# Reshaping a minibinder for a Theileria annulata OTU protein

Our target was the OTU domain-containing protein from Theileria annulata.

Target sequence: MNFYKDEQIFLIFIFNFFVEVDVGKQEYEQLQDKLKELGLKIHDIQPDGNCLFKSIEHQLKYYSENGYNLPKYNYMELRRLIVDHLKSNQNEYESFLAVNNTSDSPSINYLTYCENMLKDGEWGSELEIIVLTKLLNCNIKIHNSYNTIEYNSPNNSGATLNISYHKHQYLLGEHYNSIIPI

Starting binder sequence: MSNYSEDYNPEEQKVIKKLAKAVREYVEEMIKSGKLSEDFSPKEAVKFMKKKLKELIDELDDEELVKELEEILKDEKKFQKFLVAVVMELLK

Co-folded model of the target and the binder:
Amino acid sequence: MNFYKDEQIFLIFIFNFFVEVDVGKQEYEQLQDKLKELGLKIHDIQPDGNCLFKSIEHQLKYYSENGYNLPKYNYMELRRLIVDHLKSNQNEYESFLAVNNTSDSPSINYLTYCENMLKDGEWGSELEIIVLTKLLNCNIKIHNSYNTIEYNSPNNSGATLNISYHKHQYLLGEHYNSIIPI
Amino acid sequence: MSNYSEDYNPEEQKVIKKLAKAVREYVEEMIKSGKLSEDFSPKEAVKFMKKKLKELIDELDDEELVKELEEILKDEKKFQKFLVAVVMELLK
Repeated sequence: MNFYKDEQIFLIFIFNFFVEVDVGKQEYEQLQDKLKELGLKIHDIQPDGNCLFKSIEHQLKYYSENGYNLPKYNYMELRRLIVDHLKSNQNEYESFLAVNNTSDSPSINYLTYCENMLKDGEWGSELEIIVLTKLLNCNIKIHNSYNTIEYNSPNNSGATLNISYHKHQYLLGEHYNSIIPI
Repeated sequence: MSNYSEDYNPEEQKVIKKLAKAVREYVEEMIKSGKLSEDFSPKEAVKFMKKKLKELIDELDDEELVKELEEILKDEKKFQKFLVAVVMELLK
């Protein structure tokens, strides 16, 4: 009994591993189909921890090359712009990070967050998206398989950048890609 | 009948076999301790596999093999493909 139960559980482990891989594939295909109906497609971004910023970099290049007056920042320049803004506006953004304060004072956690955000491979989040709408004077629309979320520039003006969010595309983490017309 | 390990050279295949052995021991220990159930999330095992691969890399002297394995660790797409080969090795 225990030998056969142990082997059954081991085979279930293998099965669940492949189910998780398939969930990521299904999520991607569902989003791809949704975007195709809108005349849009996913442009895959390398899954190296910089994907939010590289997705925005790709969007900026796309719009600049298509006649929009948008800057051509690379992904590390985007990190520096965001961090400089966060450091200059600590009182505005500090409480955004306070929810996960586990050890040090809010001010120390905030400075550590800013220093980490300058590192190559550090994952970006909603805070960086919000800040980018201000810094770039653009809207950012985030497409996923079940909805679309838009973050607006302060005046609700300028170009709208299109990126995708994938919860399951890769086993260890969330991912962003760029979106362009077919 | 997929031949996932054939995408890797013989030295990489040795690492896949070592990691698969470590994964089997990990899963057997979780079963013995009562921590593994039918609802077990594969994400915990994937974290173990990543940590163990890093340990195996640290024990290697082959500079070219180390470079290839570190590129796999840095790219989640390459890492996922590598892990599929590891899990397929468990079926042998």

Every structure and binding effect here was computed, and none was measured.

## Trial 1

We began with V27L and Q80A. Binder Val27 rested on the target's helical Phe10 and Phe13, while binder Gln80 touched target loop residue Leu171 and hydrogen-bonded to its backbone. The pair scored far below the parent sequence, our starting design. No reliable bound arrangement emerged, so crowding by leucine and a lost hydrogen bond were only possible explanations.

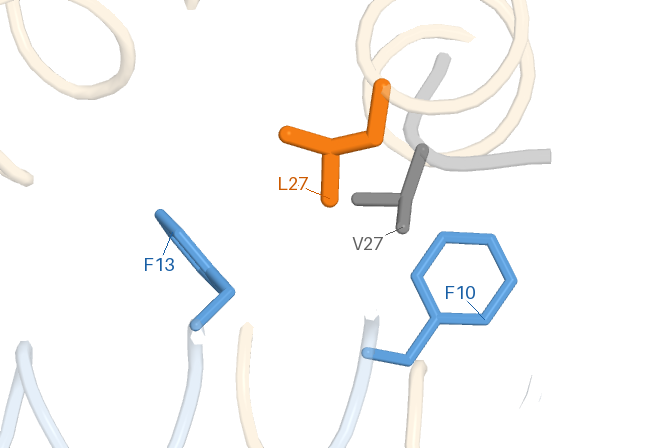
V27L beside target Phe10 and Phe13, with the old side chain gray, the new one orange and target residues blue. Dashes in these pictures mark polar contacts in a single prediction; the discussion ignores those that don't recur across predictions.

## Trial 2

Next, Q80A came with V87M, replacing a valine in binder helix 5 that nestled among target Ile14, Phe17 and Phe18. This design was much less likely to bind, by the model. Its placement was again uncertain. Suspicion fell on the shared Q80A, although neither trial isolated it.

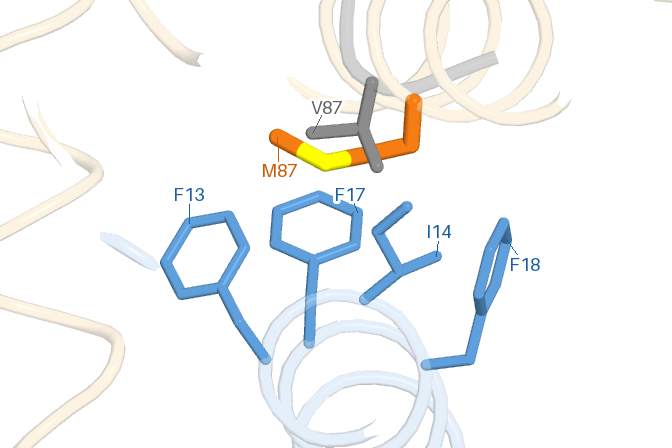
V87M with target Phe13, Ile14, Phe17 and Phe18.

## Trial 3

A45Q enlarged an alanine in binder helix 3 that faced target Phe13. The change was expected to hurt. Glutamine still reached Phe13, but binder Glu38 lost its packing against target Ile12, and binder Pro42 against target Phe17. Perhaps the longer, polar side chain pushed its neighbors away.

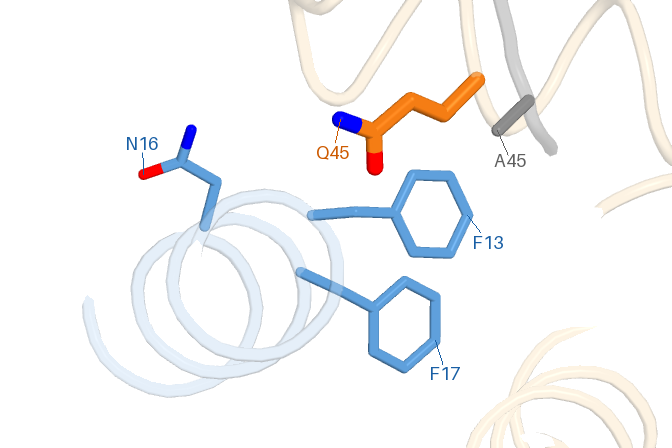
A45Q near target Phe13, Asn16 and Phe17.

## Trial 4

E38T took us to a binder loop, where glutamate touched target Ile12 and made a backbone hydrogen bond to target Asn16. Predicted binding stayed about level. Threonine merely grazed Asn16, suggesting that the old contacts were dispensable. We kept glutamate.

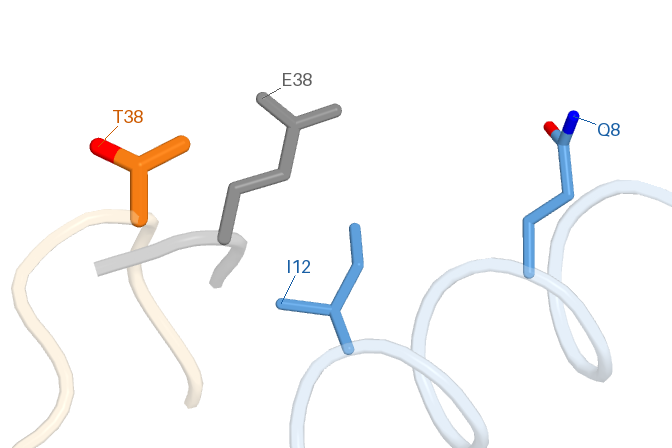
E38T with target Gln8 and Ile12.

## Trial 5

M49Q and L91V came together. Binder Met49 had only brushed target Phe13 and Phe17, and binder Leu91 lay against target Ile14. The result was a poorer predicted binder. Valine still met Ile14, while glutamine found no lasting partner. Both changes reduced hydrophobic surface, so either could have been responsible.

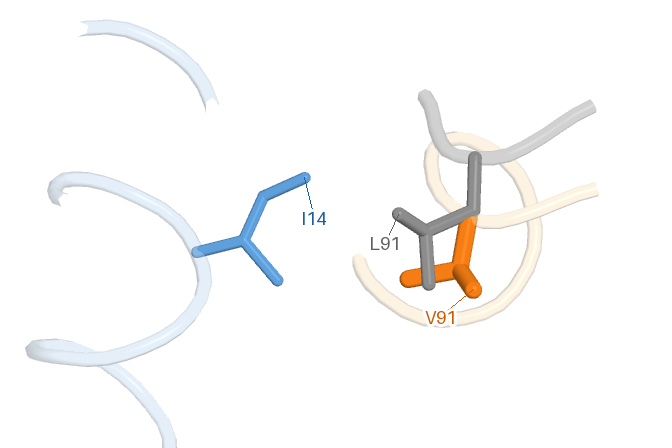
L91V beside target Ile14.

## Trial 6

What about an aromatic ring? L90F replaced a leucine in binder helix 5 that contacted target Phe10. It was expected to reduce affinity. Phenylalanine settled against target Phe13 and Ile14, where a broad, rigid ring may have fitted less comfortably than leucine.

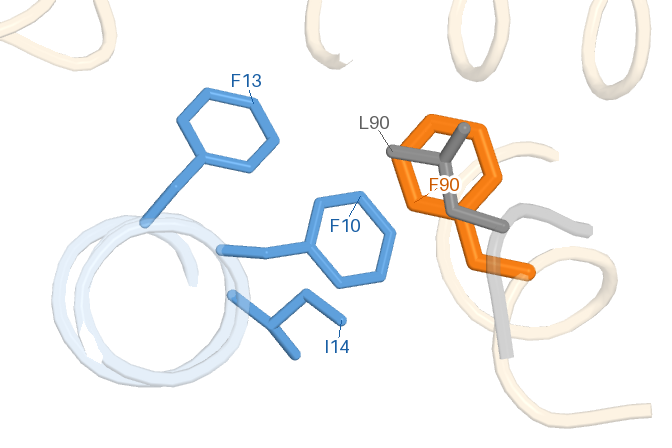
L90F among target Phe10, Phe13 and Ile14.

## Trial 7

P42V replaced a proline in binder helix 3 that met target Asn16, Phe17 and Glu20. It scored above the parent sequence and was carried forward. Valine touched the same residues, so the contacts alone did not explain the gain. Its branched shape, or relief from proline's backbone constraint, may have improved the fit.

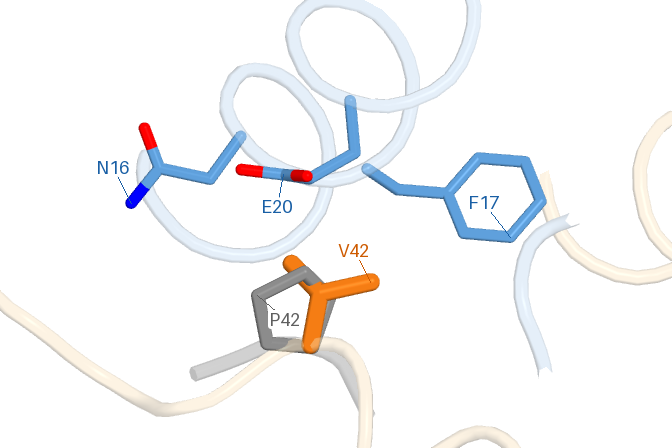
P42V with target Asn16, Phe17 and Glu20.

## Trial 8

Then came R24E and L90W. Both original binder residues touched target Phe10, and the leucine now reached target Ile14 too. The combination was expected to reduce affinity sharply. Glutamate had no consistent contact, while tryptophan spanned target Phe10, Phe13 and Ile14. Excess bulk at position 90 would have echoed L90F, but losing arginine against an aromatic ring could also have mattered.

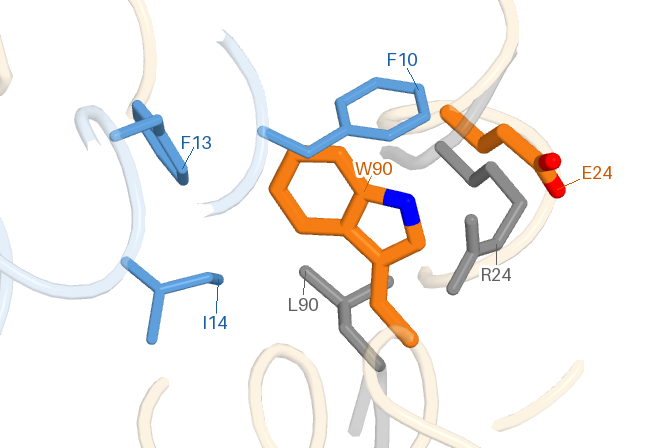
L90W and R24E near target Phe10, Phe13 and Ile14.

## Trial 9

F40L changed a binder loop residue leaning on target Phe13, and V87Q changed the valine facing target Ile14, Phe17 and Phe18. By the model, binding became far less likely. There was no trustworthy complex to inspect. Burying a polar amide among hydrophobic residues was plausibly costly, as was removing the loop's ring.

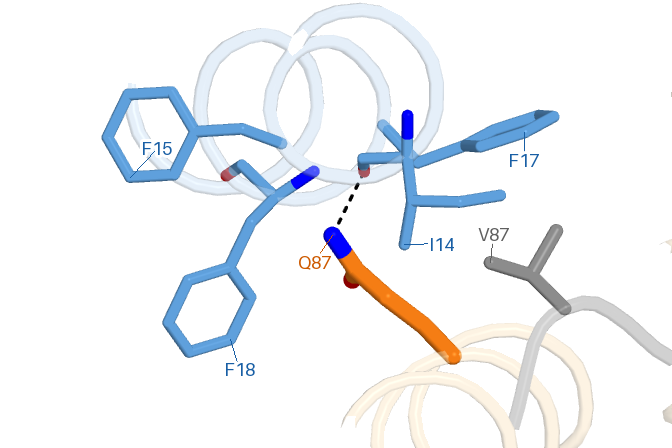
V87Q with target Ile14, Phe15, Phe17 and Phe18.

## Trial 10

L83A and V84S trimmed neighbors in binder helix 5. Both had contacted target Phe17, and the valine also met target Phe18. Together they were expected to enhance affinity, and both entered the parent sequence. Alanine retained Phe17 and serine only Phe18, while binder Glu76 lost target Leu172. Smaller side chains may have let the helices settle together more easily.

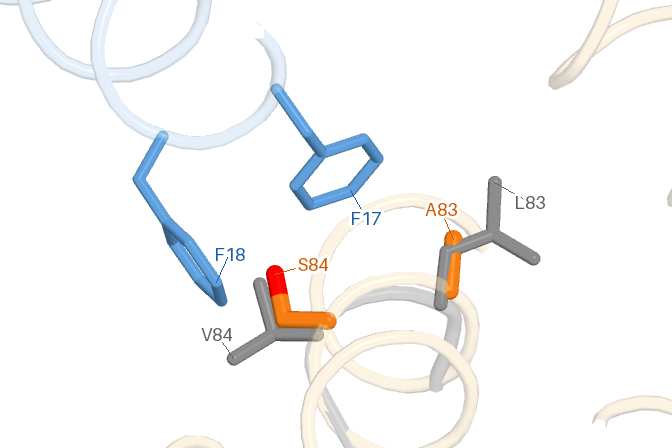
V84S and L83A beside target Phe17 and Phe18.

## Trial 11

E76Y brought us back to the target's loops. Binder Glu76 touched target Pro47 and Tyr170, with a backbone-to-backbone hydrogen bond to that proline. The variant scored about even with the parent sequence and was set aside. Tyrosine preserved those interactions, added target Trp123, Leu172 and Gly173, and hydrogen-bonded to Trp123. Here, more contact brought no clear predicted benefit.

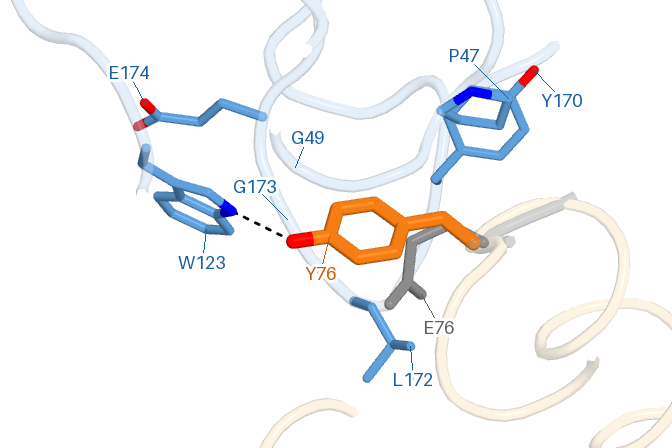
E76Y among target Pro47, Trp123, Tyr170, Leu172 and Gly173.

## Trial 12

E76D and Q80K altered the binder residues hydrogen-bonded to the backbones of target Pro47 and Leu171, respectively. They made a far poorer predicted binder. Both bonds vanished: aspartate touched only target Tyr170, and lysine bonded to the backbone of target Gln169. Binder Asp75, Lys77 and Phe79 also lost contacts, although binder Lys43 gained target Leu172. Apparently the binder had slipped along these loops.

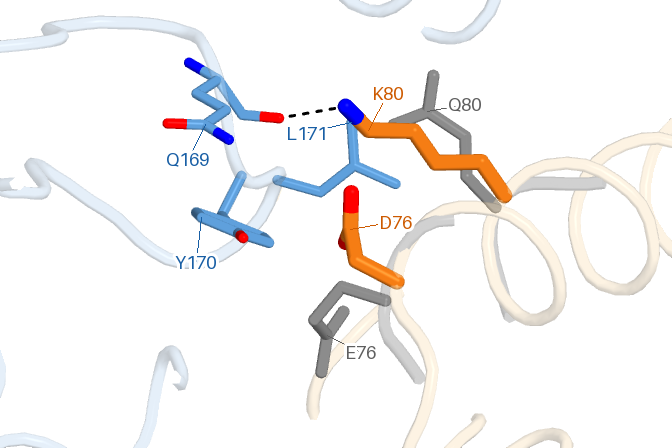
Q80K and E76D near target Gln169, Tyr170 and Leu171, with the old binder overlaid on the new pose.

## Trial 13

R24V shortened the arginine in binder helix 2 that lay against target Phe10. The prediction hardly moved, and arginine stayed. Valine kept the contact, suggesting that nonpolar packing mattered more here than positive charge.

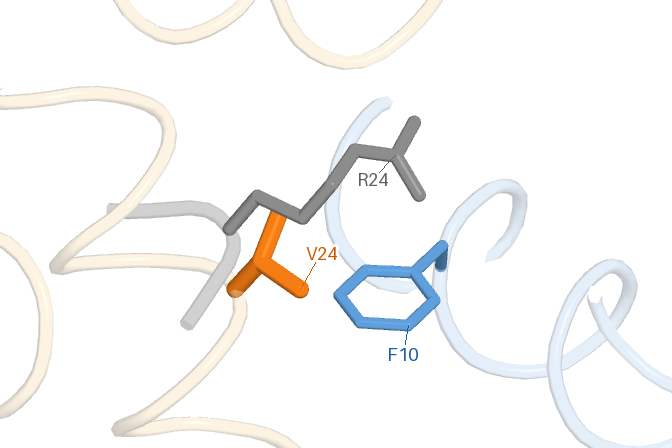
R24V beside target Phe10.

## Trial 14

K77R preserved the charge of a binder lysine resting on target Tyr170. It was expected neither to help nor to hurt, and was not retained. Arginine added a hydrogen bond to Tyr170 and contact with target Pro47. Competition from water may have left that bond worth little.

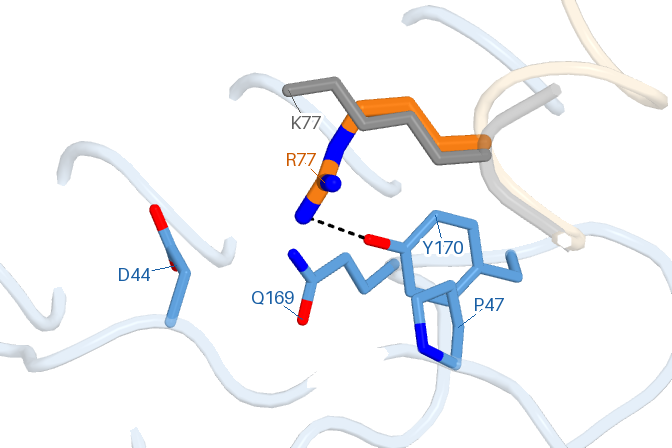
K77R with target Asp44, Pro47, Gln169 and Tyr170.

## Trial 15

V42I and V87S changed two binder valines, the first facing target Asn16, Phe17 and Glu20, the second target Ile14, Phe17 and Phe18. The design scored far below the parent sequence. Isoleucine traded Glu20 for target Phe13, and serine held only Phe17. Lost hydrophobic packing at position 87 seemed a likely contributor, though the effects could not be separated.

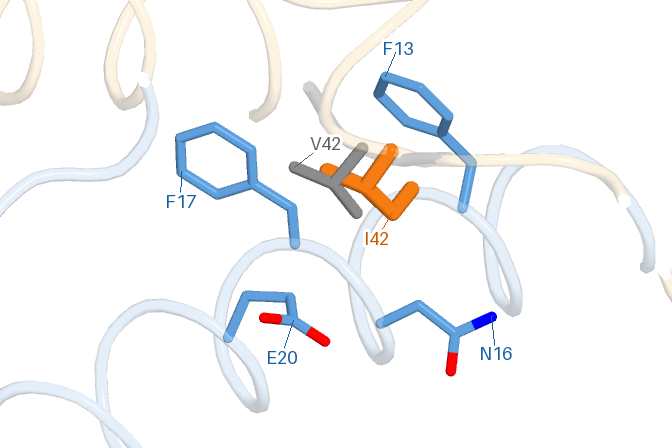
V42I near target Phe13, Asn16, Phe17 and Glu20.

## Trial 16

S37L was paired with E76A. The binder's loop serine had no regular partner, while the glutamate met target Pro47 and Tyr170. This was a better predicted binder, and it became the parent sequence. Leucine reached target Ile12, and binder Val23 regained target Phe13. Alanine added target Leu172 and kept the old contacts, including the Pro47 backbone bond, which needed no long side chain. Extra hydrophobic contact at either site could have explained the gain.

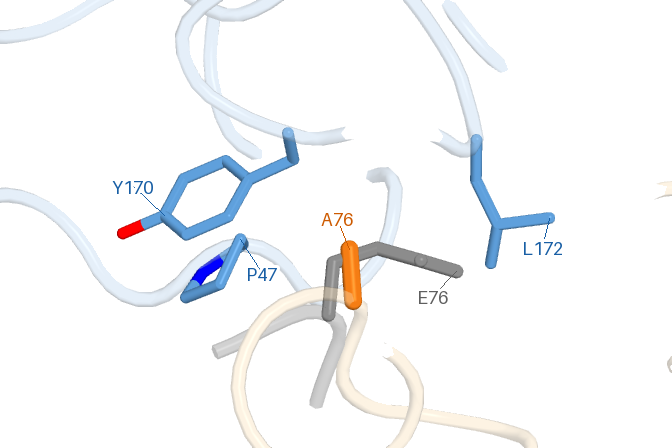
E76A with target Pro47, Tyr170 and Leu172.

## Trial 17

L37E replaced the binder leucine on target Ile12, and Q80V replaced the glutamine bonded to target Leu171. The changes were expected to hurt badly. Glutamate made no stable contact. Valine touched target Val21 and Leu171, but its side chain could not hydrogen-bond. Binder Asp75 lost target Gln46 and Pro47, and binder Val23 lost target Phe13, while binder Lys43 gained target Leu172. Either change might have unsettled the interface.

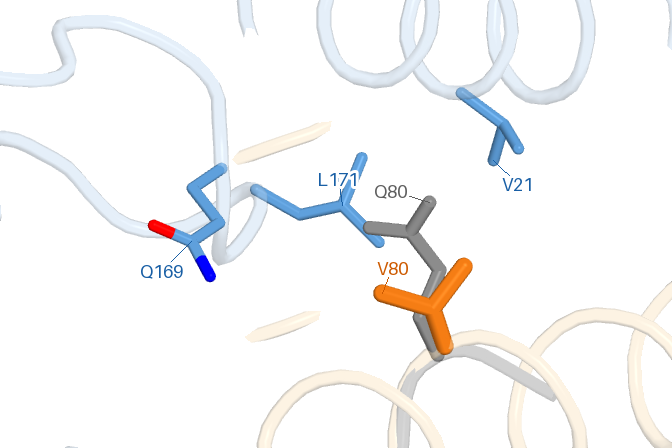
Q80V near target Val21, Gln169 and Leu171, with the old binder overlaid on the new pose.

## What this target wanted

The best design came from trial 16. It carried S37L, P42V, E76A, L83A and V84S, and scored far above the start, with a confidently predicted interface.

Final binder sequence: MSNYSEDYNPEEQKVIKKLAKAVREYVEEMIKSGKLLEDFSVKEAVKFMKKKLKELIDELDDEELVKELEEILKDAKKFQKFASAVVMELLK

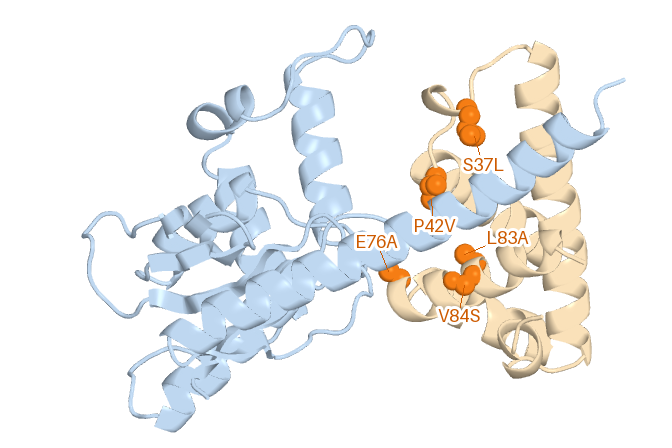
The final complex, with the target pale blue, the binder pale orange and side chains that differ from the start as orange spheres.

So what did the predictions favor? Along the target's phenylalanine-rich helix, they favored modest hydrophobic side chains, as in binder Val27, Val42, Val87, Leu90 and Leu91, with Leu37 and Phe40 in the loop. Small residues suited binder position 45 and, as a pair, 83 and 84. At the target's loops, they favored backbone hydrogen bonds to Pro47 and Leu171, supplied by the backbone of binder Ala76 and the amide of binder Gln80.

The predictions disfavored glutamine at binder position 45 and aromatic bulk at 90. Every design replacing binder Gln80 or Val87 scored far lower, though always alongside another change. Overall, they favored keeping that glutamine and valine, and fitting compact side chains around the target's aromatic rings.